Student: How does a nanobody grip a surface rich in charged and polar groups that water already satisfies? That is the problem on this orotidine 5'-phosphate decarboxylase from Gammaproteobacteria.

The target sequence is: MKTKKVHSILHNVIDPSSCRLKIGKEMFTRFGPQFVTQLQQQGFDIFLDLKFHDIPNTVARAVAAAADLGVWMVNVHASGGSRMMRAAKESLSSFGKEAPLLTAVTVLTSMDQSDLH

The starting nanobody is: QVQLVESGGGLVQAGGSLRLSCAVSGRTDSTSPMGWFRQAPGKEREFVAGIRGRVGISYVADSAKGRFTISRDNAKNSVYLQMDSLKPEDTALYYCAALSSRVPLAGFGPSSAAYWGQGTQVTVSS

Backbone model:
Amino acid sequence: MKTKKVHSILHNVIDPSSCRLKIGKEMFTRFGPQFVTQLQQQGFDIFLDLKFHDIPNTVARAVAAAADLGVWMVNVHASGGSRMMRAAKESLSSFGKEAPLLTAVTVLTSMDQSDLH
Amino acid sequence: QVQLVESGGGLVQAGGSLRLSCAVSGRTDSTSPMGWFRQAPGKEREFVAGIRGRVGISYVADSAKGRFTISRDNAKNSVYLQMDSLKPEDTALYYCAALSSRVPLAGFGPSSAAYWGQGTQVTVSS
Repeated sequence: MKTKKVHSILHNVIDPSSCRLKIGKEMFTRFGPQFVTQLQQQGFDIFLDLKFHDIPNTVARAVAAAADLGVWMVNVHASGGSRMMRAAKESLSSFGKEAPLLTAVTVLTSMDQSDLH
Repeated sequence: QVQLVESGGGLVQAGGSLRLSCAVSGRTDSTSPMGWFRQAPGKEREFVAGIRGRVGISYVADSAKGRFTISRDNAKNSVYLQMDSLKPEDTALYYCAALSSRVPLAGFGPSSAAYWGQGTQVTVSS
């Protein structure tokens, strides 16, 4: 099953059973959590690609809020460190089998060494 | 283990309404996906509606969209199917199911179910 950006489906009818939708920072900022809920009610699973990166408690709350929306997957930046990532994972413990997948984006996939300085 | 008991079926005239209930026992995770399926005589069991997640994200199959509503009461461990504007083609044995796989709601089929109820008959007369 493919994950597609929401922009690519605005002009087409897509079978929700055949793909998942990715919502990034731009679409989430423009349309908010109600848009996520509307797409899920159409049968789509949502990857909420916001790449949370903040102090551990803030990220834990944000990840839990994404889980409350019922998204399929949510991510954080790995560069936030182990305490942040552990807090994010622990925030999902009460959701059981309905917890979103939690992934981390590494700095090596999006930057070179000159950007880190 | 998980047990599902449906109720609320019966005979109703076309255009009428019924509310089906599914009492769930033996489950510790009240946010796991639940669904309603139906099977008419001589046909395969088909998905009708599903609900998942803490906030209660629901999806209704095209054949019932606008007429059926799925809901859940976690305090009572129950799932409901409100059926309005019933048609003779809605006549079927209706099953509650606990779903075991993590797929989009629109992708639920009978193979997604871990547990089934025994079914409740709905008969819609013309």

Tutor: It has to replace the water it displaces with well-fitted partners. Everything said here about structures and binding is computed, not measured. Numbering runs sequentially along each chain, with no antibody scheme, and each design is made from the best so far, the parent.

Student: What does P33N do in the binder's CDR1?

Tutor: The starting design has no reliable placement on the target, so none of its residues, this proline included, has assignable contacts. The edit is a predicted loss, and the placement stays uncertain.

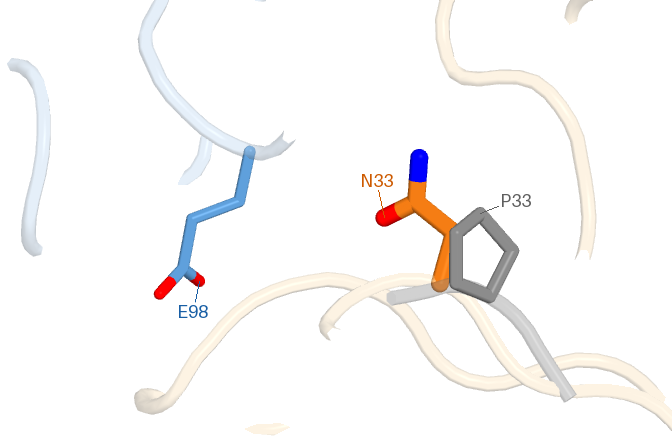
P33N is shown with target E98, with the old side chain gray, the new one orange and the target blue. Each close-up shows one of several predicted models, with close polar atoms joined by dashes; the text follows the consensus of the predictions, so the two can differ.

Student: And reversing a charge in CDR2 with R54E?

Tutor: Predicted binding is weaker than the parent's. With neither version reliably docked, no particular repulsion can be blamed.

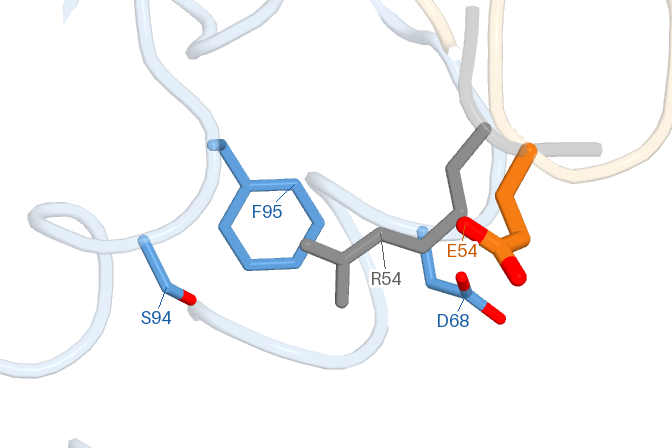
R54E is shown with target D68, S94 and F95.

Student: R52M, in the same loop, keeps a long side chain but removes its charge.

Tutor: That is expected to reduce affinity. The methionine has no dependable contacts to explain why.

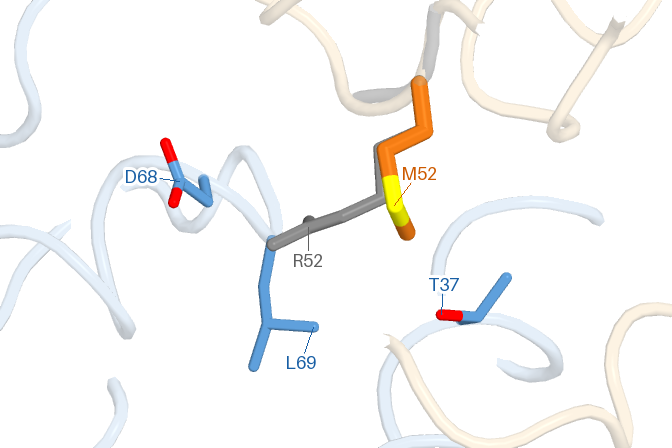
R52M is shown with target T37, D68 and L69, the old binder overlaid on the new pose.

Student: What about D29S in CDR1 together with R102Y and G107S in CDR3?

Tutor: This design is expected to be a weaker binder. It removes two charges and a flexible glycine, still without a settled pose, and the effects cannot be separated.

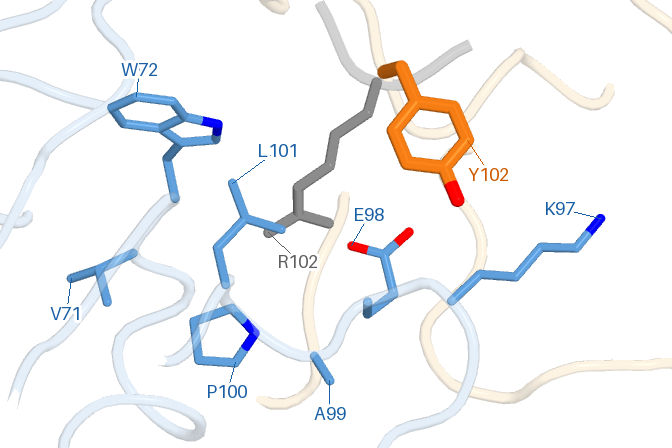
R102Y is shown with target V71, W72 and K97 through L101.

Student: Suppose R102K is made alone, keeping the positive charge?

Tutor: It is a predicted loss. An amine replaces the flat guanidinium group, but the docking is too uncertain to interpret.

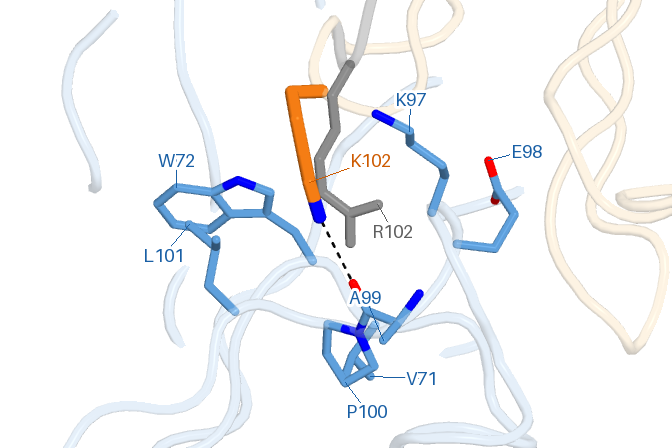
R102K is shown with target V71, W72 and K97 through L101.

Student: What if R52G removes that side chain altogether?

Tutor: The edit is predicted to destabilize the complex. Glycine may loosen CDR2, though there is no trustworthy pose to support that idea.

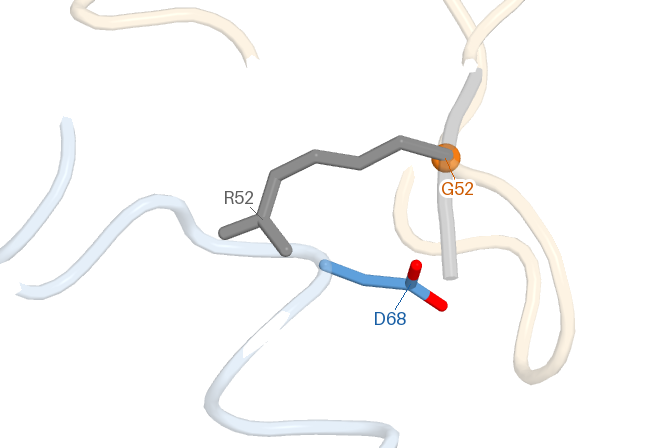
R52G is shown with target D68, the old binder overlaid on the new pose.

Student: I57E trades a hydrophobic CDR2 residue for an acid.

Tutor: Predicted binding is weaker, and the interface remains undefined. A carboxylate is costly to take out of water, which might contribute.

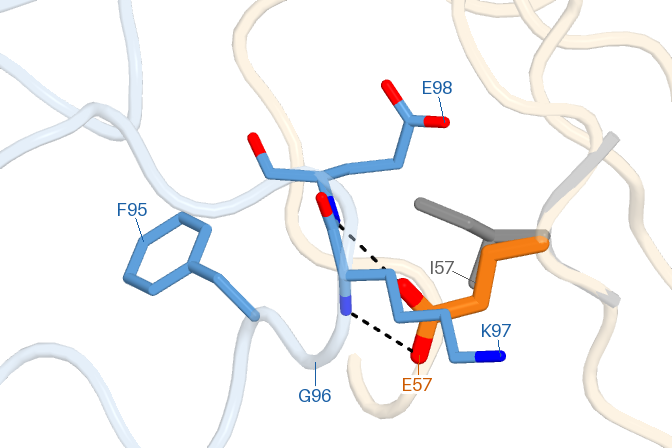
I57E is shown with target F95 through E98, the old binder overlaid on the new pose.

Student: How does R52F fare alongside P104A and L105Q in CDR3?

Tutor: Together they are expected to reduce affinity. No clear binding mode emerges, and no single edit can be held responsible.

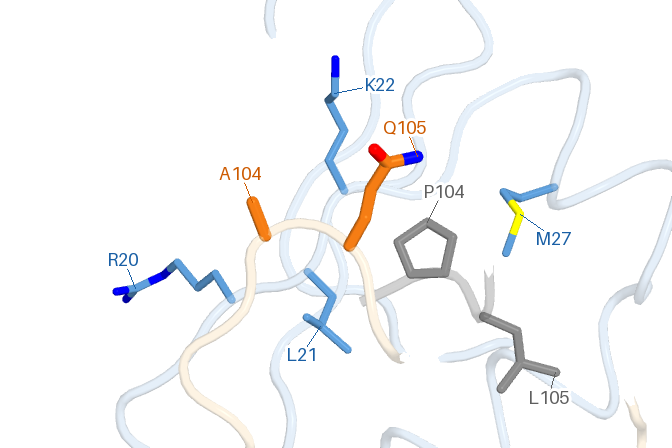
P104A and L105Q are shown with target R20, L21, K22 and M27, the old binder overlaid on the new pose.

Student: And T31S, which takes a methyl group from CDR1?

Tutor: It gives a predicted loss, with no reliable contacts to account for it.

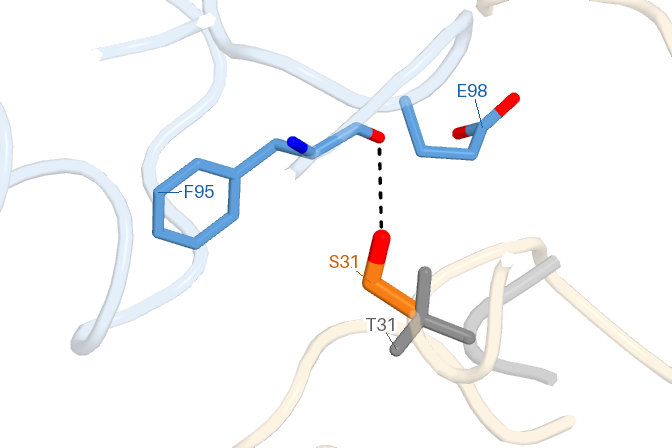
T31S is shown with target F95 and E98.

Student: Y59R replaces an aromatic ring in CDR2 with a positive charge.

Tutor: That design is expected to be a weaker binder, and its placement is unresolved. The starting sequence remains the parent.

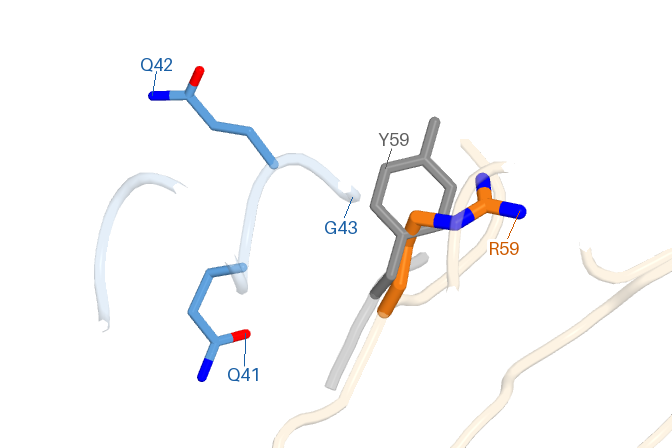
Y59R is shown with target Q41, Q42 and G43.

Student: What happens with L105T in CDR3?

Tutor: The leucine has no assignable partner. The edit is a large predicted gain, and this design becomes the parent. The nanobody now has a defined pose, in which T105 rests against target G43 and hydrogen-bonds to target D45 through both backbone and side chain. Threonine's hydroxyl can donate a bond to a carboxylate, as leucine's side chain cannot, and the paired bonds probably anchor the loop.

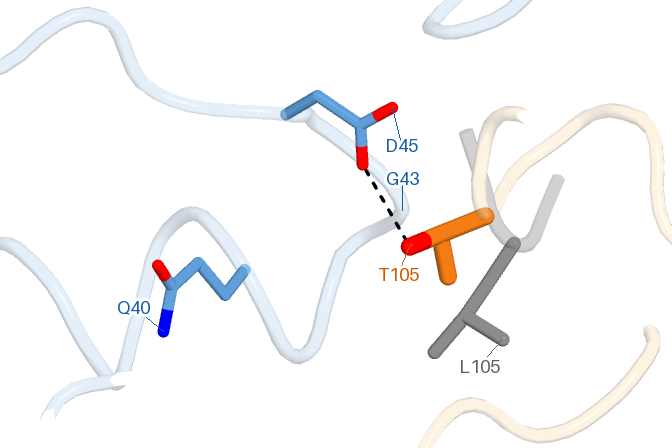
L105T is shown with target Q40, G43 and D45.

Student: In this parent, V55 in CDR2 lies against target D68 and L69. What does V55T do?

Tutor: Predicted binding is much weaker, and the defined pose disappears, so valine stays. The two side chains have nearly the same shape, which suggests that the cost comes from putting a hydroxyl where it finds no good partner.

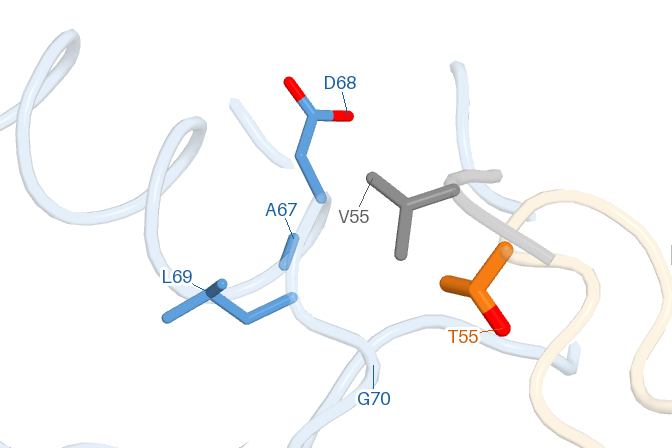
V55T is shown with target A67, D68, L69 and G70.

Student: G107 in CDR3 makes no consistent contact with the target. What about G107K?

Tutor: It is expected to enhance affinity and is carried forward. The lysine lies against target M1 and S17, so the benefit probably comes from added contact surface, with no salt bridge involved. Elsewhere, binder T31 loses its hydrogen bond to the backbone of target F95, and binder V55 loses contact with target L69. Those contacts appear dispensable.

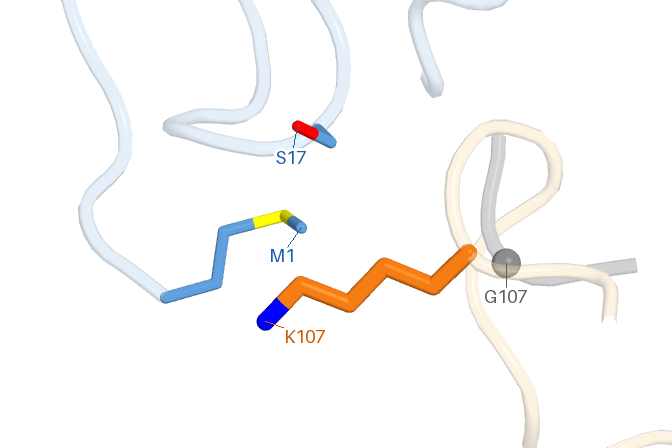
G107K is shown with target M1 and S17.

Student: Binder R54 hydrogen-bonds to target S94 and leans on F95. How does R54V compare?

Tutor: It is a large predicted loss and is dropped. The nanobody no longer docks reliably. Valine is hydrophobic but lacks arginine's reach and hydrogen-bond donors, so it probably cannot serve both target residues. The earlier glutamate also lacks those donors, although that design has no pose to inspect.

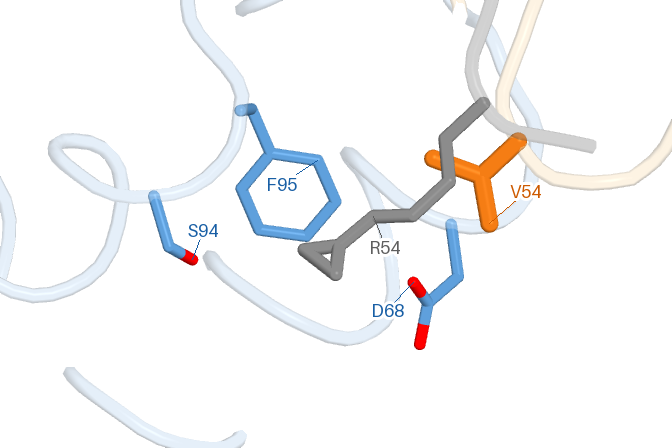
R54V is shown with target D68, S94 and F95.

Student: Binder T105 touches target G43 and bonds to D45. What does T105K make of that acidic neighbor?

Tutor: It is predicted to destabilize the complex greatly, so threonine stays. The lysine finds no steady partner, while binder Y59 leaves target Q42 and G43, and binder P104 leaves target M1. CDR2 takes up new contacts, with R52 bonding to the backbone of target G70, R54 touching target D68, and V55 pairing backbones with D68. The pose seems to shift, suggesting that position 105 needs a short, precisely placed donor more than an opposite charge.

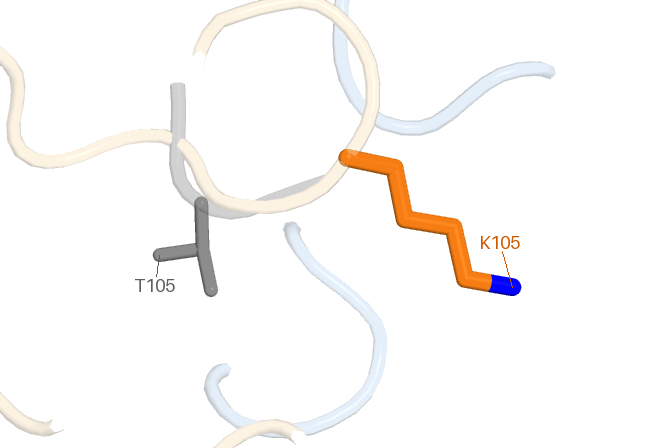
T105K is shown with the old binder overlaid on the new pose and no target residue near enough to draw.

Student: What about T31S, M34V and S58T together? In the parent, T31 rests on target E98, M34 has no steady target contact, and S58 only grazes target Q40 and Q41.

Tutor: This design is expected to be a stronger binder and becomes the parent. S31 just brushes target F95 and E98, V34 has no steady partner, and T58 grazes the same pair as before. Elsewhere, binder I57 gains contact with target G70 and binder S101 hydrogen-bonds to target E98, while binder K107 loses target M1. The loops may be settling differently, but no single edit earns the credit. T31S alone is a predicted loss in the starting design, so its effect may depend on context or be outweighed here.

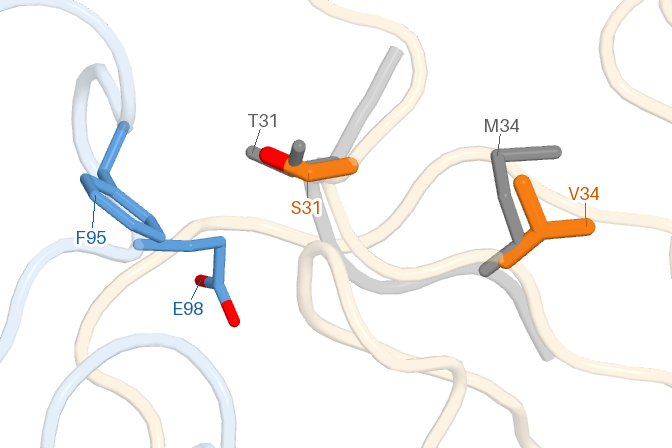
T31S and M34V are shown with target F95 and E98.

Student: Binder R52 lies against target E98 and forms a salt bridge with it. What does R52K do?

Tutor: It is expected to reduce affinity sharply, and the parent stands. The lysine pairs with target D45 instead, and binder D29 loses its hydrogen bond to the backbone of target K97. New contacts from binder R102 to target L101 and from binder T105 to target G43 do not compensate. Arginine's broad guanidinium probably holds E98 in a way that charge alone cannot. Methionine, glycine and phenylalanine lack that group too.

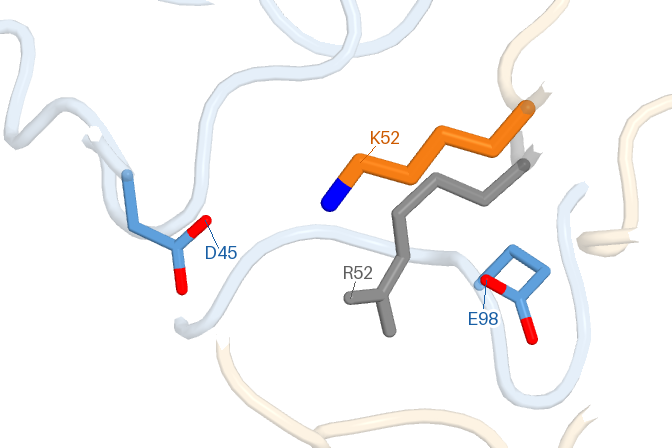
R52K is shown with target D45 and E98.

Student: Which design is best overall?

Tutor: The one carrying T31S, M34V, S58T, L105T and G107K. Its predicted binding is far stronger than the starting design's, though the modelled interface is only moderately certain.

Its sequence is: QVQLVESGGGLVQAGGSLRLSCAVSGRTDSSSPVGWFRQAPGKEREFVAGIRGRVGITYVADSAKGRFTISRDNAKNSVYLQMDSLKPEDTALYYCAALSSRVPTAKFGPSSAAYWGQGTQVTVSS

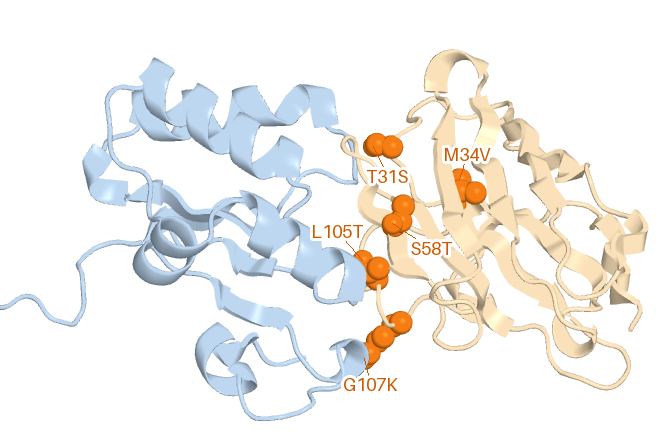
The whole final complex is shown with the target pale blue, the binder pale orange and the side chains that differ from the start as orange spheres.

Student: So what does this target want from a binder?

Tutor: In CDR3, the predictions favor a small hydrogen-bond donor at 105, threonine, facing target D45. Close packing surrounds it, with P104 on target M1, A106 on target P16, S17 and G43, and the long K107 on target S17.

In CDR2, they favor arginine at 52 for target E98 and at 54 for target S94 and F95, with nonpolar valine at 55. Hydrophobic I57 covers target Q40 and G70, and aromatic Y59 covers target Q42 and G43. Binder D29, P33 and S101 add hydrogen bonds and packing around target K97 and E98.

They disfavor a long, charged side chain at 105, a hydroxyl at 55, a short hydrophobe at 54, and even lysine at 52. On this surface, predicted affinity seems to depend on placing each polar group at the distance and angle its partner needs.